Designing a minibinder for an acyl carrier protein

The target is an acyl carrier protein from Candidatus Binatus sp.

Target sequence: MPTTSIENIIREFLLQLPSARKVRNLKPGDSLFHRGLLDSQAVIHTVAFCEETFGIEIRDEEVVPENFESVRALSRLIKRAQAR

Starting binder: SREKREKVYSLVFGLYEAYAGKDKEEADKISEELVKELFDVLVELSEEMSPESRIKLLESAFSMGDALYPDLDEESKEELKKIKEKIIDAVRSR

Modelled complex:
């Protein structure tokens, strides 16, 4: 199994955000909107990070709460974008 | 371009921030300036994006704004909805 999954890469990035200061246990299904982990700057930075890191394009209509709700949701978006 | 699309998100989120942290009169003043800047960026984007694509971008930005600021009072939510509808209507005709 790979030592670094898409979910783990996303998790580590999100935990480095200033908004994640008090976040300790971020599970793949945990809500990213709860407790303010995703703020306005975090959304912008997360899109840029994912596009650059995974070499993908995230379409404007894909930047919606359903796709950013959790690490797992974002991972599924990335996988869909890679398959294009 | 990515830079201009990111500017749209930043301006829309700025509308939400104005209403989340300020009294209505101050928020209305700030939002008026942000809407002007947003129209300017949308005009620039019209050189590379169809009205339909710009509407999708706007709907995405406002949908994310709603999710990022769930505790806004109902008056502020209604004002943001009116602002969204006005901007989208303007884009739809161009």
């Amino acid at each position: 199994m790979p030592t670094t999954s898409i979910e783990n890469i996303i998790r580590e990035f999100l935990l480095q955000l200033p908004s994640a200061r008090k976040v300790r246990n971020l599970k793949p299904g945990d809500s990213l909107f709860h407790r303010g982990l995703l703020d306005s700057q975090a959304v912008i930075h997360t899109v840029a990070f994912c596009e650059e890191t995974f070499g993908i394009e995230i379409r404007d209509e894909e930047v919606v709460p359903e796709n950013f709700e959790s690490v797992r949701a974002l991972s599924r978006l990335i996988k869909r974008a890679q398959a294009r | 371009s990515r830079e201009k699309r990111e500017k749209v998100y930043s301006l829309v989120f700025g509308l939400y921030e104005a209403y989340a942290g300020k009294d209505k009169e101050e928020a209305d003043k700030i939002s008026e300036e942000l809407v002007k800047e947003l129209f300017d960026v949308l005009v620039e984007l019209s050189e590379e994006m169809s009205p339909e694509s710009r509407i999708k971008l706007l709907e995405s930005a406002f949908s994310m704004g709603d999710a990022l600021y769930p505790d806004l009072d109902e008056e502020s939510k209604e004002e943001l909805k009116k602002i969204k509808e006005k901007i989208i209507d303007a884009v739809r005709s161009r």

Every structure and effect described here comes from computer prediction, and none has been measured.

What does S63A, in the binder's third helix, do? Prediction: binding is about the same. Serine only grazes the target's P65, while alanine rests against it. A methyl group suits proline's nonpolar ring, but the gain seems too small to matter, and the change is dropped.

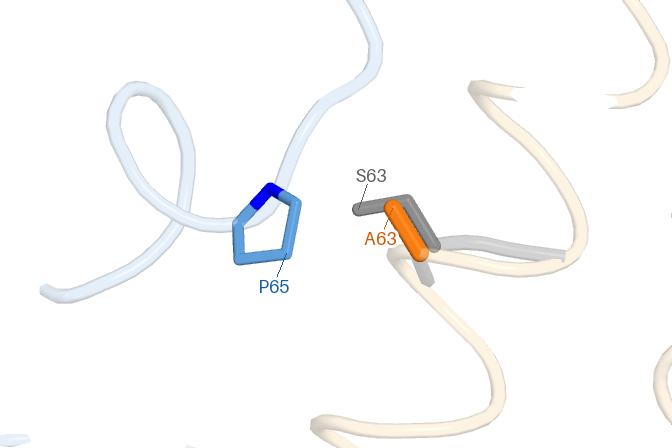
S63A beside the target's P65, with the old side chain in gray, the new one in orange and target residues in blue. Dashes in these pictures mark polar contacts in a single prediction; a bond that most other predictions lack is treated as absent in the text.

How does K56W, in the same helix, fare? Prediction: the design binds worse, so lysine stays. Tryptophan lies against the target's E61, which lysine hardly reaches, but the binder's S60 loses its hydrogen bond to the backbone of target V63. Trading a positive charge for a bulky ring may be a poor bargain beside a glutamate.

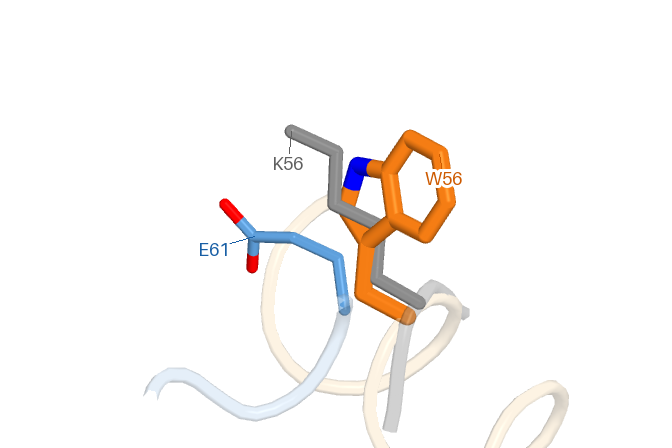
K56W with the target's E61.

What if R5G and E6Q, in the first helix, are combined with S60N in the third? Prediction: binding holds level, and none is kept. Glycine gives up the salt bridge to target D60, and glutamine leaves target I44. Asparagine sits against target V64 in place of serine's hydrogen bonds to the target backbone at D60 and V63. The binder's Y9 also leaves I44 and takes over those backbone bonds, which may offset the losses.

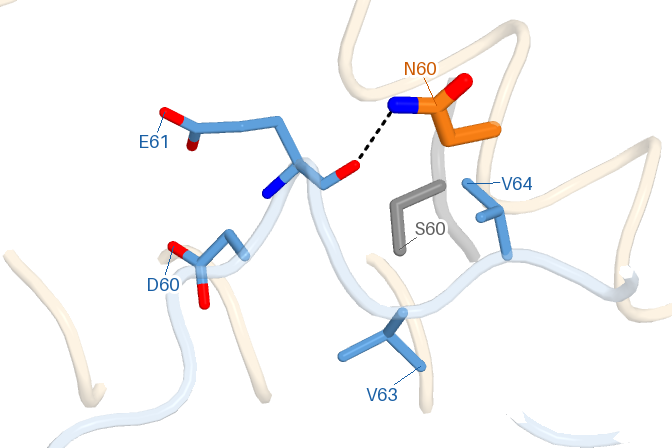
S60N among the target's D60, E61, V63 and V64.

What happens with M64Q, in the third helix? Prediction: binding is far weaker, and the change is rejected. Methionine nestles among the target's F33, V43, V63, V64, P65 and F68. With glutamine, the binder has no reliable placement on the target. The two side chains are similar in size, so the likely problem is a polar amide in a greasy pocket.

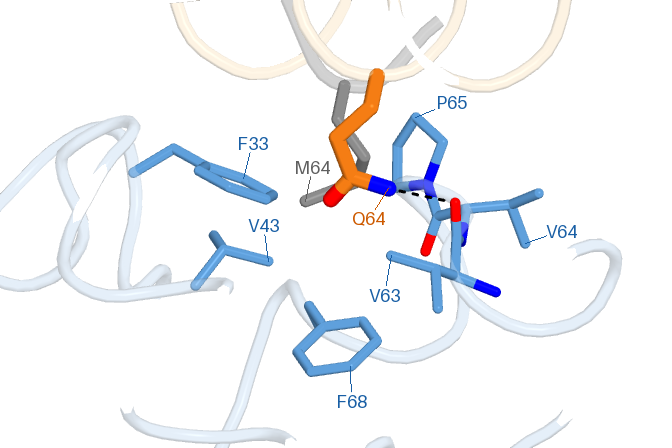
M64Q with the target's F33, V43, V63, V64, P65 and F68.

And R5N, on its own? Prediction: this design binds worse. The salt bridge to target D60 becomes a neutral hydrogen bond. The binder's Y9 gains a bond to that residue's backbone, while its S60 loses the one to target V63. The charge probably helps, although the earlier design with glycine here held level alongside other changes. Arginine stays.

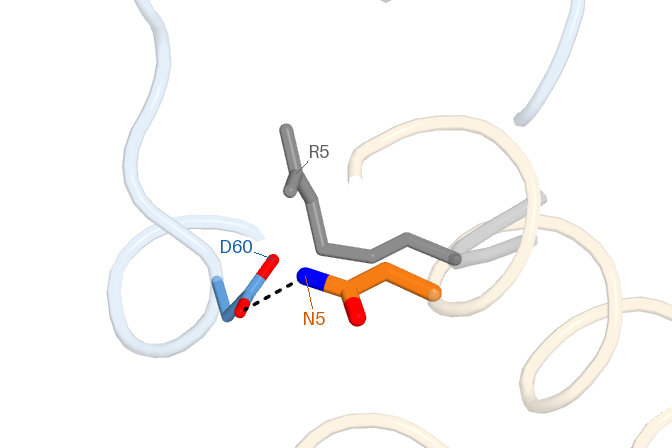
R5N next to the target's D60.

What comes of making R5E, S63E and L68T together? Prediction: weaker binding, so all are discarded. Glutamate 5 puts a negative charge near target D60, while glutamate 63 lies against target V64 and P65. Leucine 68, in the third helix, covers the target's F33, L38, D39, S40 and V43, whereas the smaller, more polar threonine merely brushes F33 and L38. Repulsion and lost packing are both plausible causes.

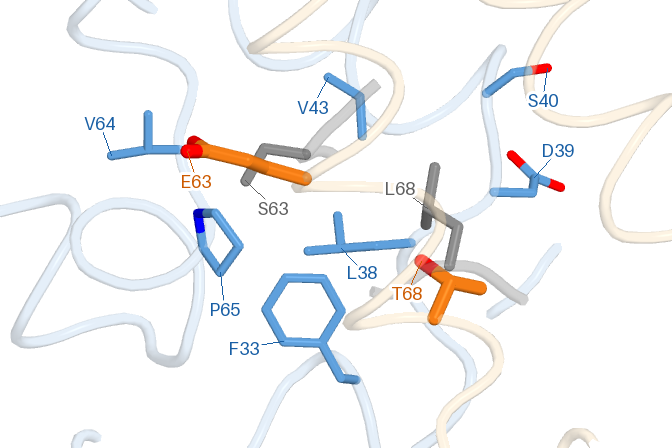
L68T and S63E with the target's F33, L38, D39, S40, V43, V64 and P65.

How about R54L, also in the third helix? Prediction: the design binds better and becomes the best design so far. Neither arginine nor leucine makes lasting contact with the target, so the interface does not explain the gain. Leucine might help the binder hold its own shape, but that is a guess.

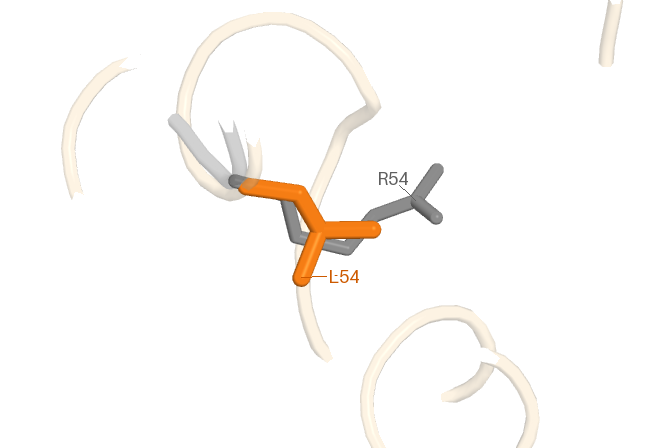
R54L, with no target residue near enough to show.

With L54 in place, what does A67Y do in that helix? Prediction: binding is much weaker, and alanine stays. Alanine fits against the target's F33 and P65, but tyrosine keeps only P65. The binder's E17 loses its hydrogen bond to target S40, its Y69 forms one instead, and its L68 slips off target L38. The large ring seems to push neighboring contacts out of place.

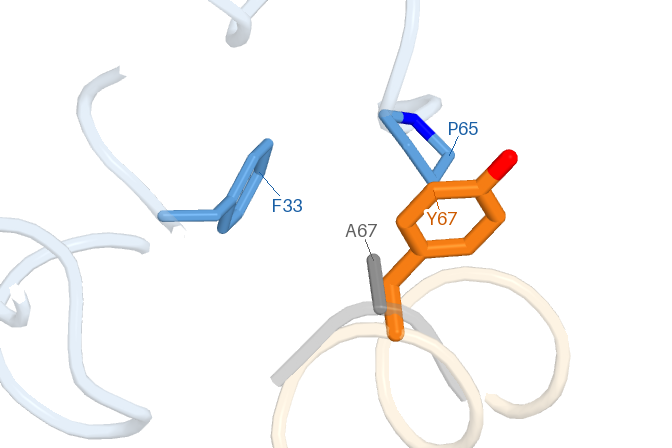
A67Y beside the target's F33 and P65.

What about Y9R, in the first helix? Prediction: binding is stronger, making this the best design so far. Tyrosine leans on the target's I44 and V63. Arginine keeps V63 and adds a salt bridge to target D60, joining the binder's R5. The binder's K56 also settles against target E61, though its S60 loses the bond to V63. Arginine probably suits this spot because its long stem can pack while its charged tip meets the acid.

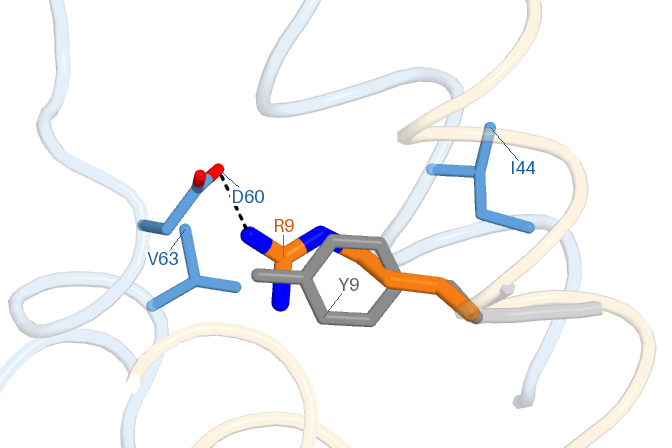
Y9R with the target's I44, D60 and V63.

Does E79I, in the fourth helix, alter anything? Prediction: there is no real difference from the best design so far, which carries L54 and R9. Neither side chain engages the target, and the change is left out.

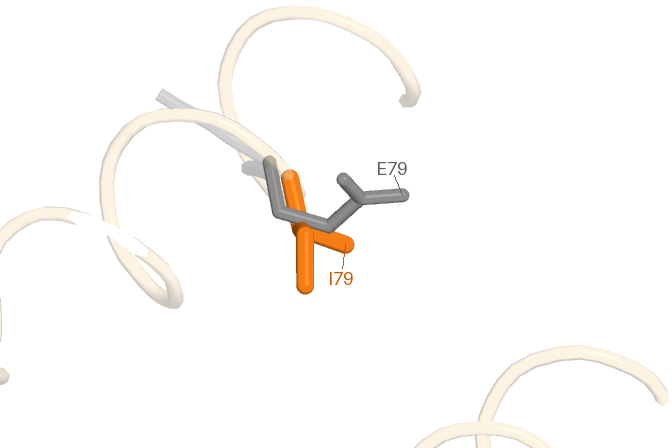
E79I, with no target residue within drawing range.

What about V43G, in the binder's second helix? Prediction: the design binds about as well. This position has no regular target contact with either residue. The binder's L68 picks up target S40, to no evident benefit, and valine stays.

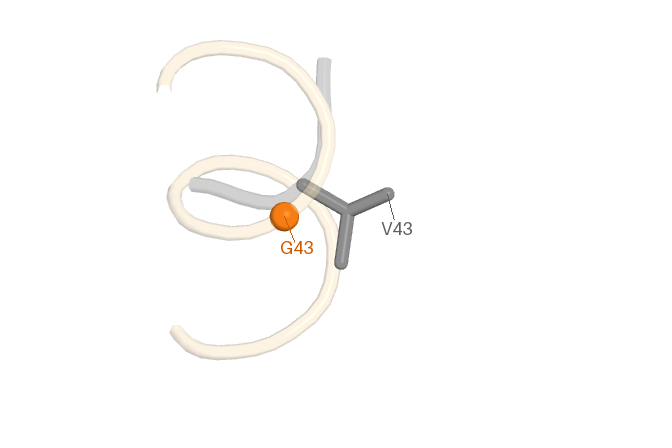
The binder's V43G, with no target residue close by.

How do S10Q, in the first helix, and L57H and A67Y, in the third, work together? Prediction: the design binds far worse and is set aside. Glutamine reaches target I44 more fully than serine, and histidine rests on target D60 as leucine does. Tyrosine now touches both F33 and P65 on the target, but the binder's L68 again loses target L38, and its K56 leaves target E61. A67Y is the main suspect, given its result alone, though the others may contribute.

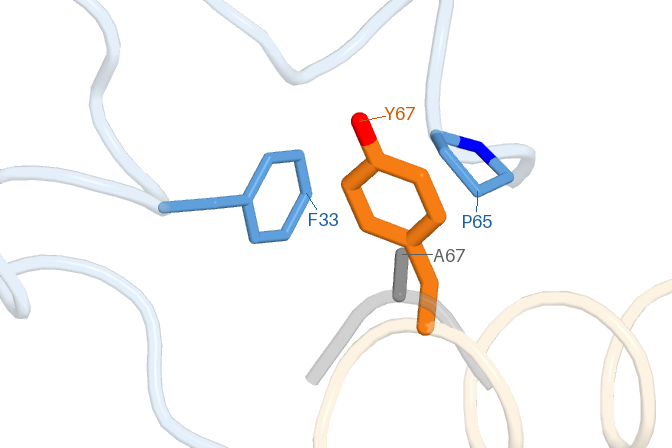
A67Y with the target's F33 and P65.

What follows from F13M and E17R, in the first helix, plus L68I? Prediction: binding weakens, and none is adopted. Phenylalanine spans the target's S40, V43 and I44, while methionine holds only S40. Arginine preserves the hydrogen bond to S40, and isoleucine keeps target F33, L38 and D39 but loses V43. Thinner coverage of the target's nonpolar V43 and I44 could explain the drop, but no one change can be blamed.

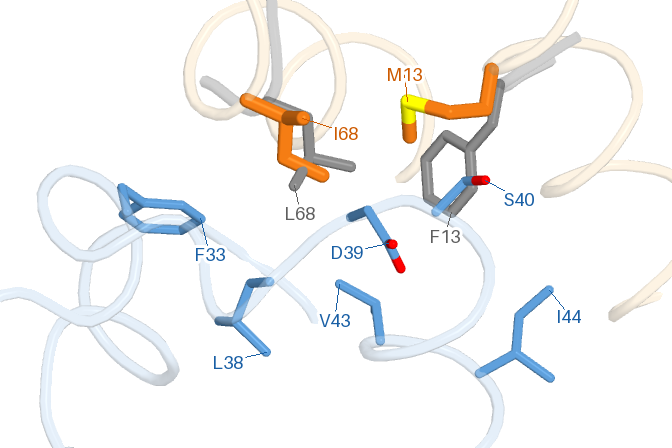
L68I and F13M with the target's F33, L38, D39, S40, V43 and I44.

What does A67M do? Prediction: binding is essentially unchanged, so alanine remains. Methionine touches the same target residues, F33 and P65, and the binder's L68 gains target S40. Position 67 evidently can hold something larger than alanine. A flexible chain may find room where tyrosine's rigid ring cannot.

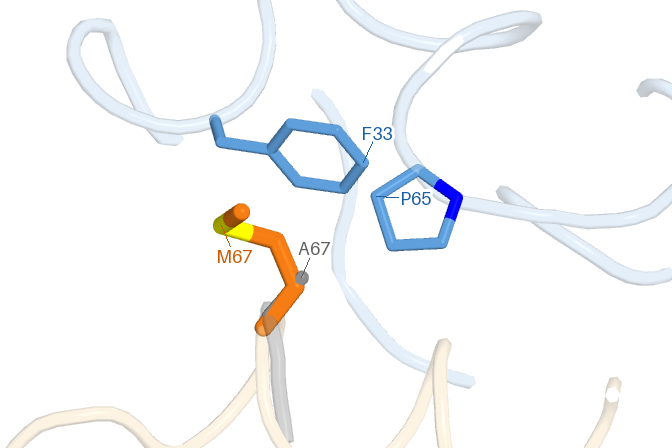
A67M against the target's F33 and P65.

What is the effect of E6V and S60A together with Y69F, in the loop after the third helix? Prediction: the design binds better and takes over as the best design so far. Valine has less contact with target I44 than glutamate does. Alanine trades serine's hydrogen bond to the backbone of target D60 for packing against E61. Phenylalanine, like tyrosine, only skims target S40. All three make the binder less polar, but the contacts offer no clear explanation, and the credit belongs to the set.

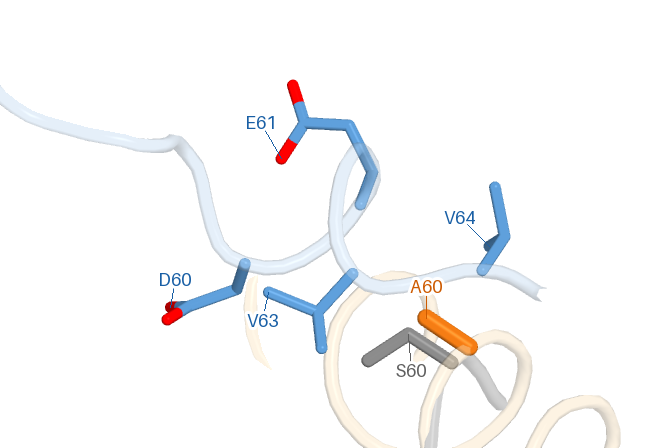
S60A among the target's D60, E61, V63 and V64.

On that background, how does L68I fare alone? Prediction: binding is comparable, and leucine stays. Isoleucine keeps the target's F33, D39 and V43 but loses L38, while the binder's R9 gains target I44. This tolerance hints that F13M or E17R caused the earlier drop, although the backgrounds differ.

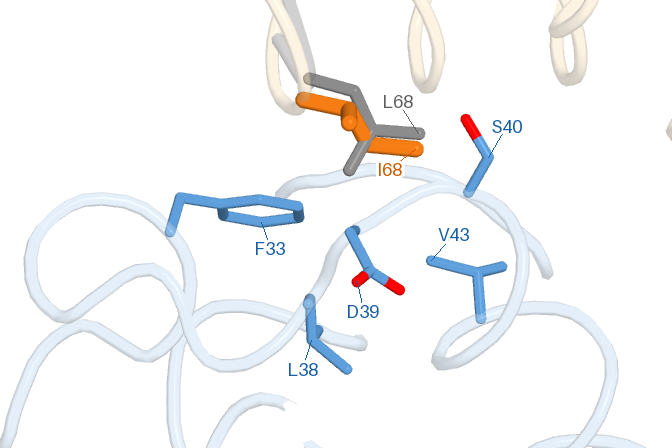
L68I with the target's F33, L38, D39, S40 and V43.

The best design overall carries E6V, Y9R, R54L, S60A and Y69F. It is predicted to bind far better than the starting binder, and its interface is modelled with confidence.

Final binder: SREKRVKVRSLVFGLYEAYAGKDKEEADKISEELVKELFDVLVELSEEMSPESLIKLLEAAFSMGDALFPDLDEESKEELKKIKEKIIDAVRSR

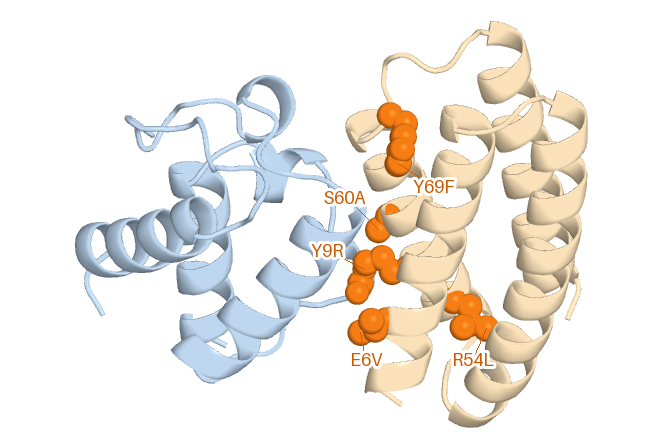
The final complex, with the target in pale blue, the binder in pale orange and side chains that differ from the start as orange spheres.

For this target, the predictions favor a nonpolar core supplied by the binder's first and third helices. Methionine at 64 fills the pocket around the target's F33, V43 and F68. Phenylalanine at 13 covers target V43 and I44, and leucine or isoleucine at 68 lies beside target F33. Position 67 accepts alanine or methionine.

Around that core, they favor positive charge facing the target's acids: the binder's R5 and R9 at D60, R2 at E51, and K56 near E61. The binder's E17 supplies a hydrogen bond to target S40. Leucine at 54 and the set of V6, A60 and F69 are also favored, for less clear reasons. The choices to avoid are glutamine at 64 and tyrosine at 67 above all, then tryptophan at 56, asparagine at 5, and probably any negative charge facing the target's D60.